# Fitting an antibody to a sulfur carrier protein

The surface this antibody covers is mostly helical. One stretch offers alanines and a glutamate, and a neighbouring one mixes acidic side chains with leucine, valine and arginine. Both belong to the target, the molybdopterin synthase sulfur carrier subunit from Actinomyces.

Target sequence: MPPSPETASTAHAESLPETSSESPPETLSVTLRYFAAAAEAAGHPEERLDLPAGTTLAGLREQLAGRDLEMARVIPICSFLVNSVSTPADSLTPLAHGDAVDVLPPFAGG

Starting antibody Fv: VH: QVQLQESGPGLVKPSETLSLTCTVSGFSVNNYYWHWVRQAPGKGLEWLGVILVGVPPLYNTPFTSRLTISVDTSKNQFSLKLSSVTAADTAVYYCARSRDGAFLHWGQGTLVTVSS VL: EIVLTQSPDFQSVTPKEKVTITCRASQSVSKYLHWYQQKPDQSPKLLIKHASTLQSGIPSRFSGSGSGTDFTLTINSLEAEDAATYYCQQEGASSVTFGQGTKLEIK

Here is the predicted structure of the unmutated complex.
């Protein structure tokens, strides 16, 4: 159990007081694993990404395809696994915090 | 290491088709992003288009009516055809591989002159 | 189309001096901006990826910064071998564009 740190954070200029909130997190974190041409597009085999709560696989796919030219070319032909379960690329089911998403383009030989 | 080599005629007559091939060694043409980029003498770099095996090519807008990029996986090559050429198409033509949005590997380039 | 405008077009520089080259995008490209060096009669060489990531084998005197629309390539202590033309490049979902280039010569 770590000791309680003393905060040295900078006090910000006064704004309206915050009310207490116990609501669910506003963001979720997923781990993406990229294969083949998708890894080439991403520049690395794995990425952790923070997303707004409520983001779906379809929404994540659109976000990835919008990053750059390589992603725009490869994401539309990829298959997706969410927690090792094949999931339709247009799924509207919200992702959960801690989900693992595998991004699998078709393999051409070899 | 990926190695890229452009080949093709260095002289093309106006109105004809410029045709180049890039031979890839060290890696398969599958699973990688292959580009053509050109540079007119004394001028800057101009992107022409990209191909990923299994995906239709994407061309730079001014070239969409004249440009064809294709891949031959059996020869581990990709190619450029540019139709209806004029003197404005005289340039050094590079093939290149991109990764993560940047051009990591380039061929040596080949000069193509469009002249009568 | 996103236009990249470099400044300056040309600069004559003294060895060991600090050199700054800028690239401005006509609209935001986030961090997706890359820098290349091209020596005469050679292919371009990637120096900096994603605004600030120095590529393997590139001397540490090169650095990059910026995000959005304004980007900078810096050479901290210029060496004679750095005489070249420098290009910025962006990649968006539908196109790739290059800046017009900045030529550096050793005075």
């Amino acid at each position: 159990m770590p000791p309680s740190p003393e905060t040295a954070s900078t006090a910000h200029a006064e704004s309206l007081p915050e009310t207490s909130s116990e609501s669910p997190p506003e963001t979720l974190s997923v781990t993406l694993r990229y294969f083949a041409a998708a890894a080439e597009a991403a520049g690395h085999p794995e990425e952790r990404l923070d997303l707004p709560a409520g983001t779906t696989l379809a929404g994540l796919r659109e976000q990835l395809a919008g990053r750059d030219l390589e992603m725009a070319r490869v994401i539309p032909i990829c298959s997706f696994l969410v927690n090792s379960v094949s999931t339709p690329a247009d799924s509207l089911t919200p992702l959960a915090h801690g989900d693992a998403v595998d991004v699998l383009p078709p393999f051409a030989g070899g | 290491q990926v190695q890229l080599q452009e080949s093709g005629p260095g002289l093309v007559k106006p109105s004809e088709t410029l045709s180049l091939t890039c031979t890839v060694s060290g890696f398969s043409v599958n699973n990688y992003y292959w580009h053509w980029v050109r540079q007119a003498p004394g001028k800057g770099l101009e992107w022409l288009g990209v191909i990923l095996v299994g995906v239709p090519p994407l061309y730079n807008t001014p070239f969409t009516s004249r440009l064809t990029i294709s891949v031959d996986t059996s020869k581990n090559q990709f190619s450029l055809k540019l139709s209806s050429v004029t003197a404005a198409d005289t340039a050094v033509y590079y093939c290149a591989r991109s990764r993560d949005g940047a051009f990591l590997h380039w061929g040596q380039g080949t000069l193509v002159t469009v002249s009568s | 189309e996103i236009v990249l405008t470099q400044s300056p077009d040309f600069q004559s520089v003294t060895p060991k001096e600090k050199v700054t080259i800028t690239c401005r995008a006509s609209q935001s490209v986030s961090k997706y901006l890359h820098w290349y060096q091209q020596k005469p009669d050679q292919s371009p060489k990637l120096l900096i990826k994603h605004a600030s990531t120095l590529q393997s084998g590139i001397p540490s005197r090169f650095s990059g910064s910026g995000s959005g629309t304004d980007f900078t390539l810096t050479i901290n202590s210029l060496e004679a071998e750095d005489a070249a033309t420098y290009y910025c490049q962006q990649e968006g979902a539908s196109s790739v564009t290059f800046g017009q280039g900045t030529k550096l010569e050793i005075k």

All structures here are computed, and each outcome reflects a model's rating of the interface rather than a measurement. Binder residues are labelled VH or VL and numbered sequentially along each chain, while residues without a chain label are the target's. Each trial modifies the working design, meaning the best so far, and is compared with it.

## 1. How does valine in place of VL Glu91 fare?

Result: It underperforms badly in silico. The glutamate, in CDR-L3, rests against Asp68 despite their shared negative charge. Valine removes that charge, but the variant has no reliably modelled binding position, so contacts cannot explain the loss. A branched, nonpolar side chain may suit this polar spot poorly.

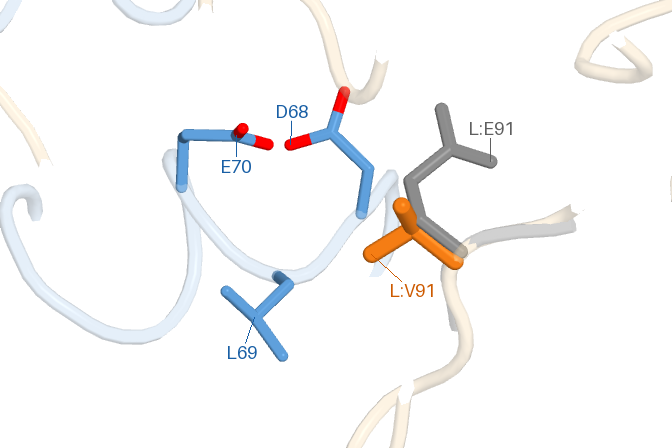
Valine (orange) in place of VL Glu91 (gray), overlaid on the earlier pose, with target Asp68, Leu69 and Glu70 (blue). Throughout, dashed lines are the polar contacts of just the one model drawn; a bond that most other predictions lack is treated as absent in the text.

## 2. What about tryptophan in place of VH Asn31 and glutamate in place of VH Ser98?

Result: The pair is predicted to weaken binding greatly. VH Asn31, in CDR-H1, lies against Ala36, and VH Ser98, in CDR-H3, hydrogen-bonds to Glu70. An acid facing Glu70 could be repelled, but the new complex is uncertain and either change could be responsible.

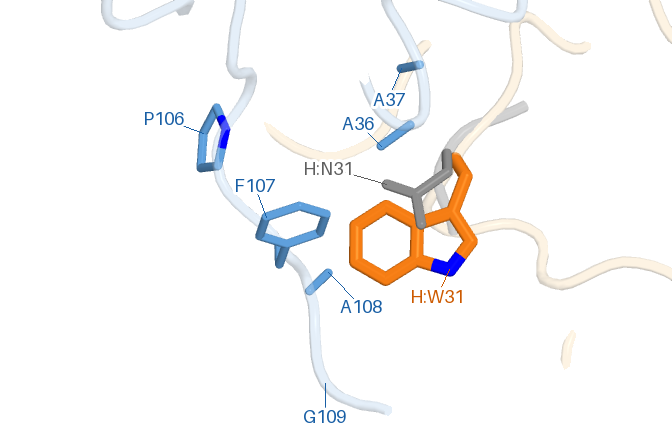
Tryptophan in place of VH Asn31, overlaid on the earlier pose, with Ala36, Ala37 and Pro106 through Gly109.

## 3. What comes of tryptophan in place of VH Leu52 and threonine in place of VL Ala93?

Result: This variant underperforms by a wide margin in silico. VH Leu52, in CDR-H2, makes nonpolar contact with Ala37 and Val74, while VL Ala93 only brushes the region around Leu69. Tryptophan may be too bulky, though no dependable structure emerges and the changes are not tested separately.

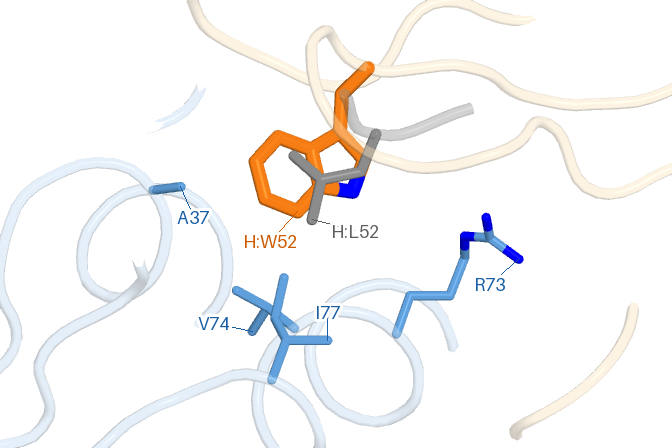
Tryptophan in place of VH Leu52, with Ala37, Arg73, Val74 and Ile77.

## 4. What does alanine in place of VH Ser98 do?

Result: It is predicted to weaken binding. Alanine lacks the hydroxyl that serine offers to Glu70. The variant cannot be placed with confidence, but a loss from so small a deletion suggests that the hydrogen bond matters.

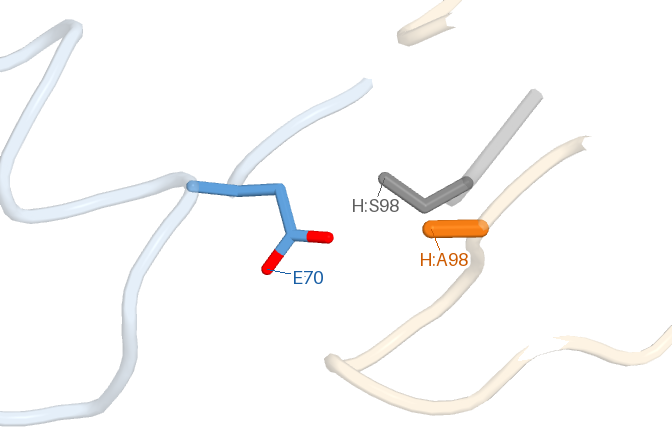
Alanine in place of VH Ser98, with Glu70.

## 5. And isoleucine in place of VH Ser98?

Result: Isoleucine underperforms severely in silico. It also gives up the hydrogen bond, and its own contacts are unresolved. A larger hydrocarbon group might shield Glu70 from water while supplying no polar partner.

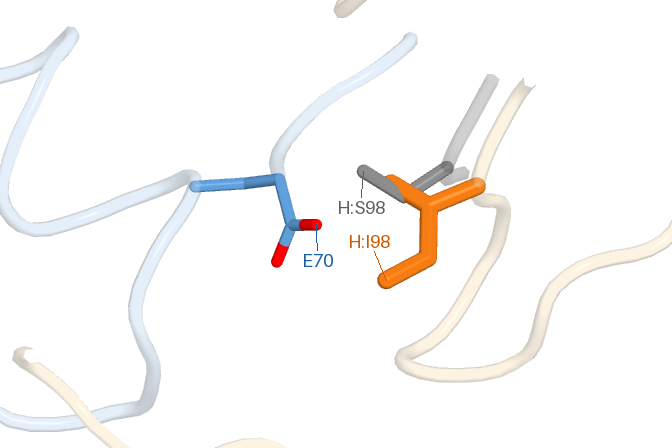
Isoleucine in place of VH Ser98, with Glu70.

## 6. How do glutamate in place of VH Pro57 and asparagine in place of VH Arg97 fare?

Result: Together they are predicted to weaken binding sharply. VH Pro57 only grazes Arg73, whereas VH Arg97, in CDR-H3, forms a salt bridge with Glu40. Losing that charge pair is a plausible cause, but without a trustworthy structure or separate trials, replacing the proline remains suspect too.

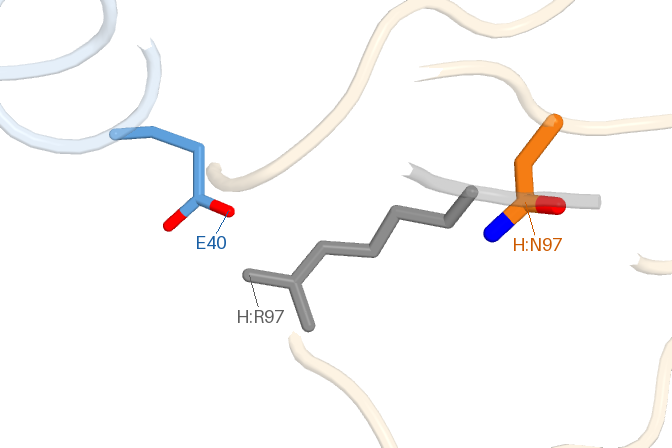
Asparagine in place of VH Arg97, with Glu40.

## 7. What happens with phenylalanine in place of VH Asn31?

Result: It underperforms heavily in silico. The asparagine sits against Ala36, and where the ring would settle is unclear. Because this change comes alone, it suggests that the position tolerates a large aromatic group poorly. The starting sequence remains the working design.

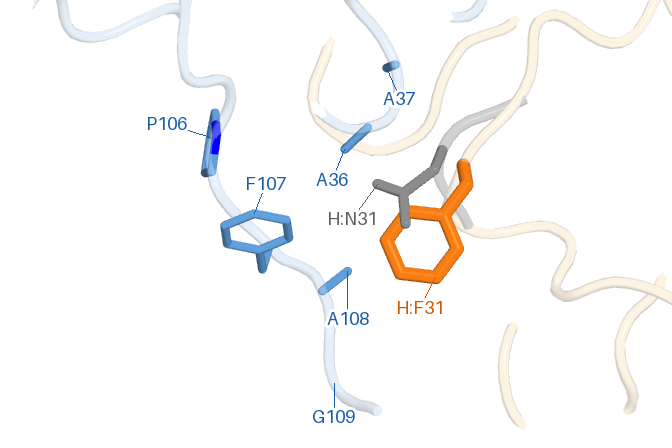
Phenylalanine in place of VH Asn31, overlaid on the earlier pose, with Ala36, Ala37 and Pro106 through Gly109.

## 8. What does glycine in place of VH Asp100 do?

Result: It is predicted to strengthen binding and enters the working design. The aspartate, in CDR-H3, makes a backbone-to-backbone hydrogen bond with Glu40 and touches Gly43, but holds a negative charge near Asp68. Glycine keeps the bond, gives up the Gly43 contact and probably relieves repulsion. Elsewhere, VL Tyr32 now touches and hydrogen-bonds to Arg67, while VH Val55 loses contact with Ile77.

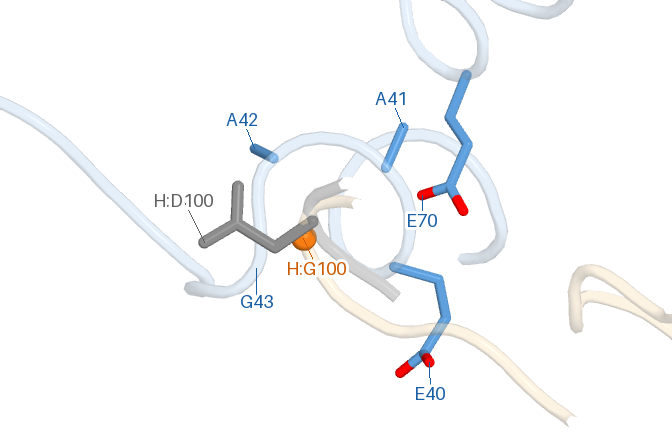
Glycine in place of VH Asp100, with Glu40 through Gly43 and Glu70.

## 9. What about glutamine in place of VH Val55 and lysine in place of VH Arg97?

Result: Predicted binding is far weaker. VH Val55, in CDR-H2, leans on Arg73, and VH Arg97 pairs with Glu40. Lysine keeps the charge but lacks arginine's reach and flat hydrogen-bonding group, while glutamine makes a nonpolar contact polar. Either could matter, and the modelled complex is too uncertain to decide.

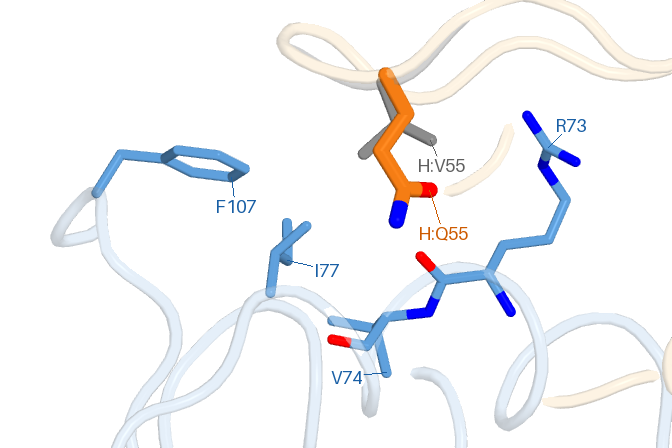
Glutamine in place of VH Val55, overlaid on the earlier pose, with Arg73, Val74, Ile77 and Phe107.

## 10. How does serine in place of VL Glu91 fare?

Result: Serine outperforms glutamate in silico and is kept. In the working design, the glutamate touches Asp68 and hydrogen-bonds to the Leu69 backbone, with its charge near both Asp68 and Glu70. Serine sheds that charge and bonds to Leu69 backbone to backbone, as VL Gly92 loses its equivalent bond. VL Tyr32 trades its Arg67 hydrogen bond for contact with Asp68, and VH Asn31 regains contact with Ala36.

Valine also removes the charge yet fares badly, so being small and polar appears to matter as well.

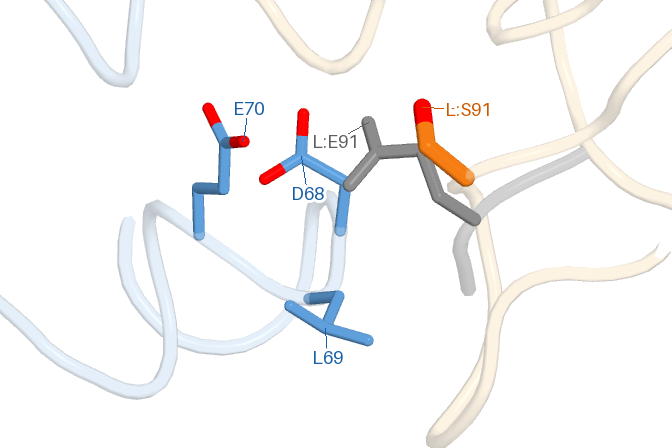
Serine in place of VL Glu91, with Asp68, Leu69 and Glu70.

## 11. What happens with serine in place of VH Leu58?

Result: The change is predicted to weaken binding. This CDR-H2 leucine lies against both Leu69 and Arg73. The shorter serine retains only Arg73, which points to the lost leucine-to-leucine packing as the likely cost.

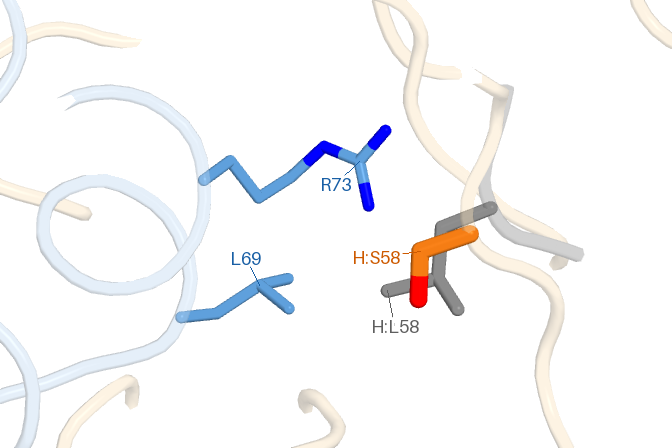
Serine in place of VH Leu58, with Leu69 and Arg73.

## 12. What comes of isoleucine in place of VH Asn31 and tryptophan in place of VH Pro57?

Result: The pair underperforms in silico. Locally little differs, as isoleucine still meets Ala36 and tryptophan, like proline, only skims Arg73. However, VH Tyr33 loses its hydrogen bond to the Glu70 backbone, and VH Leu52 parts from Val74. One or both changes may shift the surrounding loops.

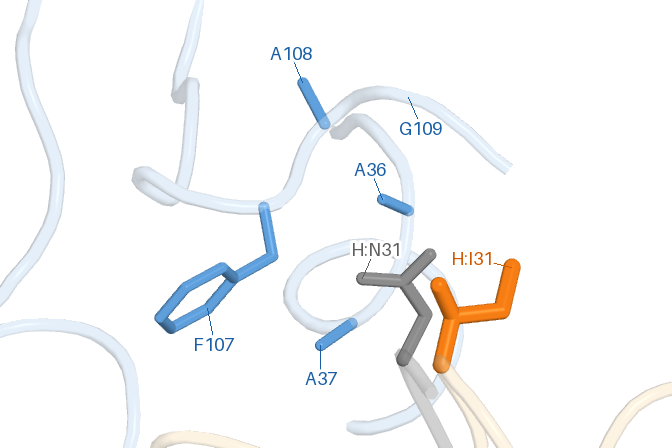
Isoleucine in place of VH Asn31, with Ala36, Ala37 and Phe107 through Gly109.

## 13. What does glutamate in place of VH Leu58 do?

Result: It underperforms the working design in silico. Glutamate exchanges leucine's packing against Leu69 and Arg73 for a salt bridge with Arg73, and VL Tyr32 loses contact with Asp68. As with serine, the Leu69 contact disappears, and the new charge pair apparently cannot make up for it.

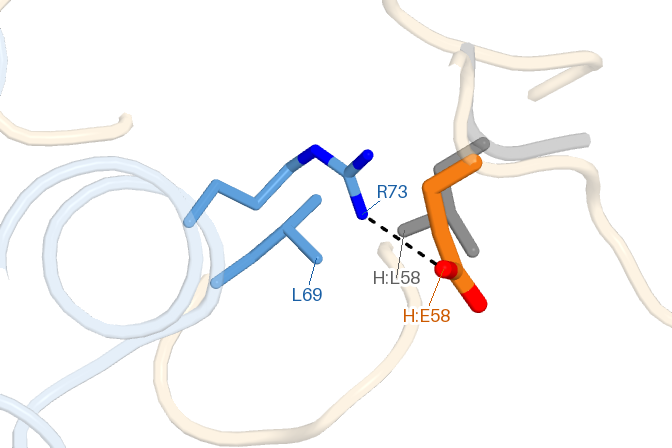
Glutamate in place of VH Leu58, with Leu69 and Arg73.

## 14. What about phenylalanine in place of VH Tyr33?

Result: This change is predicted to strengthen binding and is carried forward. Either ring at this CDR-H1 position nestles against Glu40, Ala41 and Glu70, but phenylalanine lacks tyrosine's hydrogen bond to the Glu70 backbone. The contacts alone do not explain the gain. Perhaps taking the hydroxyl out of water costs more than its bond returns.

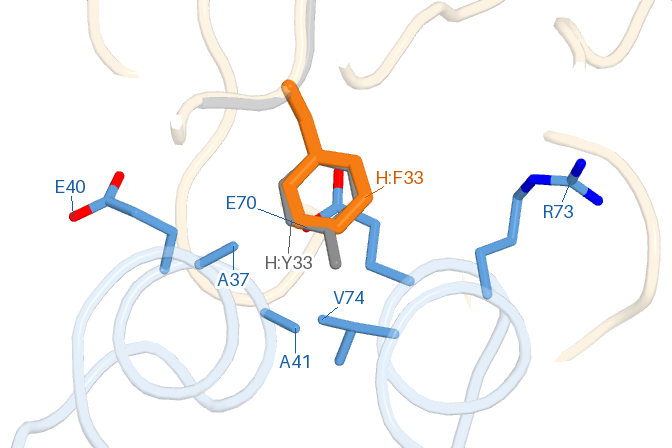
Phenylalanine in place of VH Tyr33, with Ala37, Glu40, Ala41, Glu70, Arg73 and Val74.

## 15. How do glutamate in place of VH Gly101 and phenylalanine in place of VL Ala93 fare?

Result: They underperform drastically in silico. VH Gly101, in CDR-H3, hydrogen-bonds to Glu70 through its backbone, and VL Ala93 scarcely reaches Leu69. No reliable arrangement is found for the variant. Another acid beside Glu70 looks unfavorable, although the added ring could also interfere.

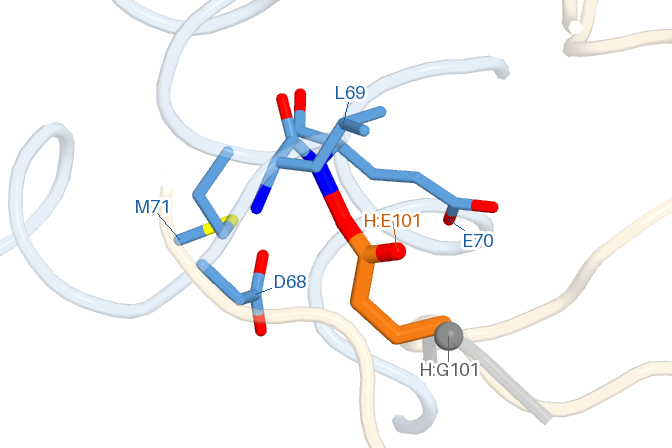
Glutamate in place of VH Gly101, with Asp68 through Met71.

## 16. What happens with arginine in place of VL Ser94?

Result: Predicted binding is essentially unchanged, and the working design keeps serine. Both side chains make only glancing contact with Leu69, so this CDR-L3 position seems too peripheral for the added charge to help.

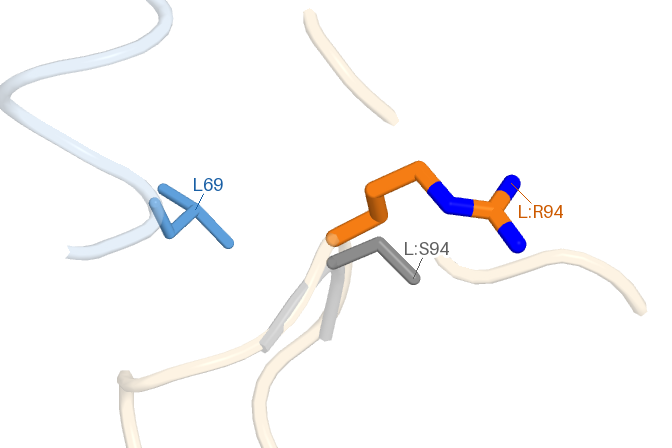
Arginine in place of VL Ser94, with Leu69.

## 17. What comes of arginine in place of VH Tyr32 and threonine in place of VH Arg99?

Result: The pair outperforms the working design in silico, and both changes are kept. VH Arg32, in CDR-H1, rests against Glu40 as the tyrosine does. In CDR-H3, VH Arg99 touches Gly43 and forms a salt bridge with Glu40, whereas threonine hardly reaches either. VH Asn30 also gains contact with Ala108.

The new arginine may compensate by keeping positive charge near Glu40, but it shows no salt bridge, and neither change can be credited alone.

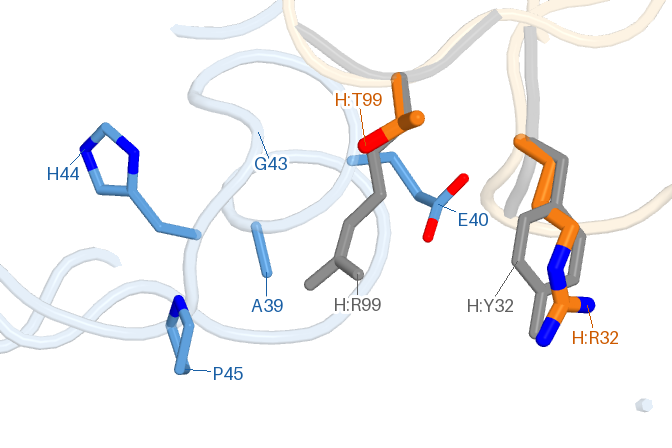
Arginine in place of VH Tyr32 and threonine in place of VH Arg99, with Ala39, Glu40 and Gly43 through Pro45.

## 18. How does tyrosine in place of VH Ser98 fare?

Result: It is predicted to weaken binding. Tyrosine finds room against Ala41 and Glu70 and hydrogen-bonds to Asp68, while VH Val55 picks up Phe107 and VH Thr99 bonds to Glu40. Yet Glu70 loses its hydrogen bonds from both VH Ser98 and VH Gly101. VH Asn30 also leaves Ala108, and VL Tyr32 leaves Asp68. The added contacts seem not to repay the loss of Glu70's polar partners.

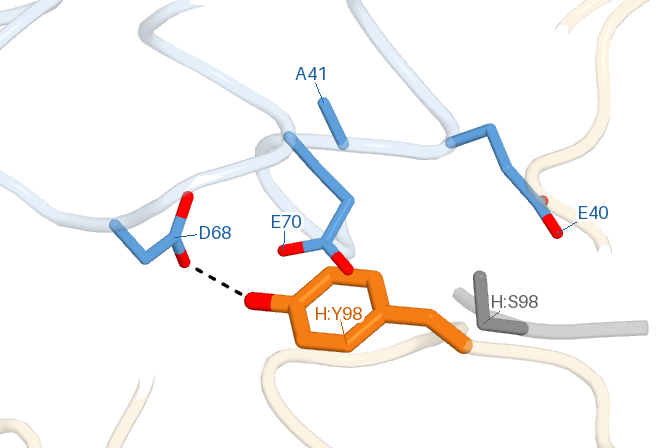
Tyrosine in place of VH Ser98, with Glu40, Ala41, Asp68 and Glu70.

## What this target wants from a binder

The best design is the one from trial 17, which far outperforms the start in silico. It carries VH Arg32, VH Phe33, VH Thr99, VH Gly100 and VL Ser91.

Final sequence: VH: QVQLQESGPGLVKPSETLSLTCTVSGFSVNNRFWHWVRQAPGKGLEWLGVILVGVPPLYNTPFTSRLTISVDTSKNQFSLKLSSVTAADTAVYYCARSTGGAFLHWGQGTLVTVSS VL: EIVLTQSPDFQSVTPKEKVTITCRASQSVSKYLHWYQQKPDQSPKLLIKHASTLQSGIPSRFSGSGSGTDFTLTINSLEAEDAATYYCQQSGASSVTFGQGTKLEIK

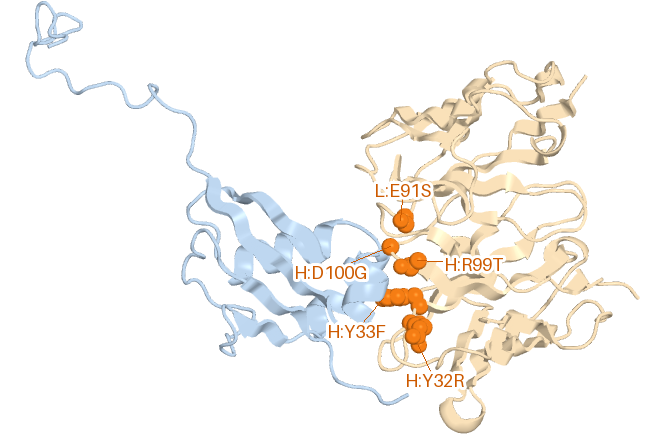
The final complex, with the target pale blue, the binder pale orange and side chains that differ from the start as orange spheres.

The predictions favor well-placed polar partners for the target's glutamates. Glu40 takes a salt bridge from VH Arg97 and a backbone bond from VH Gly100, with VH Arg32 alongside. Glu70 takes hydrogen bonds from VH His35, the VH Gly101 backbone and the small hydroxyl side chain of VH Ser98, which beats every replacement tried.

Around these, they favor nonpolar packing: VH Phe33 against Glu40, Ala41 and Glu70, VH Leu52 against Ala37 and Val74, and VH Leu58 with the framework's VH Trp47 against Leu69. Modest polar side chains suit VL Ser91 and VH Asn31, the latter bonding to the Ala108 backbone in the final model.

The predictions argue against acids near Asp68 and Glu70, valine at VL position 91, a large ring at VH position 31, and giving up the Leu69 packing at VH position 58, even in exchange for a salt bridge.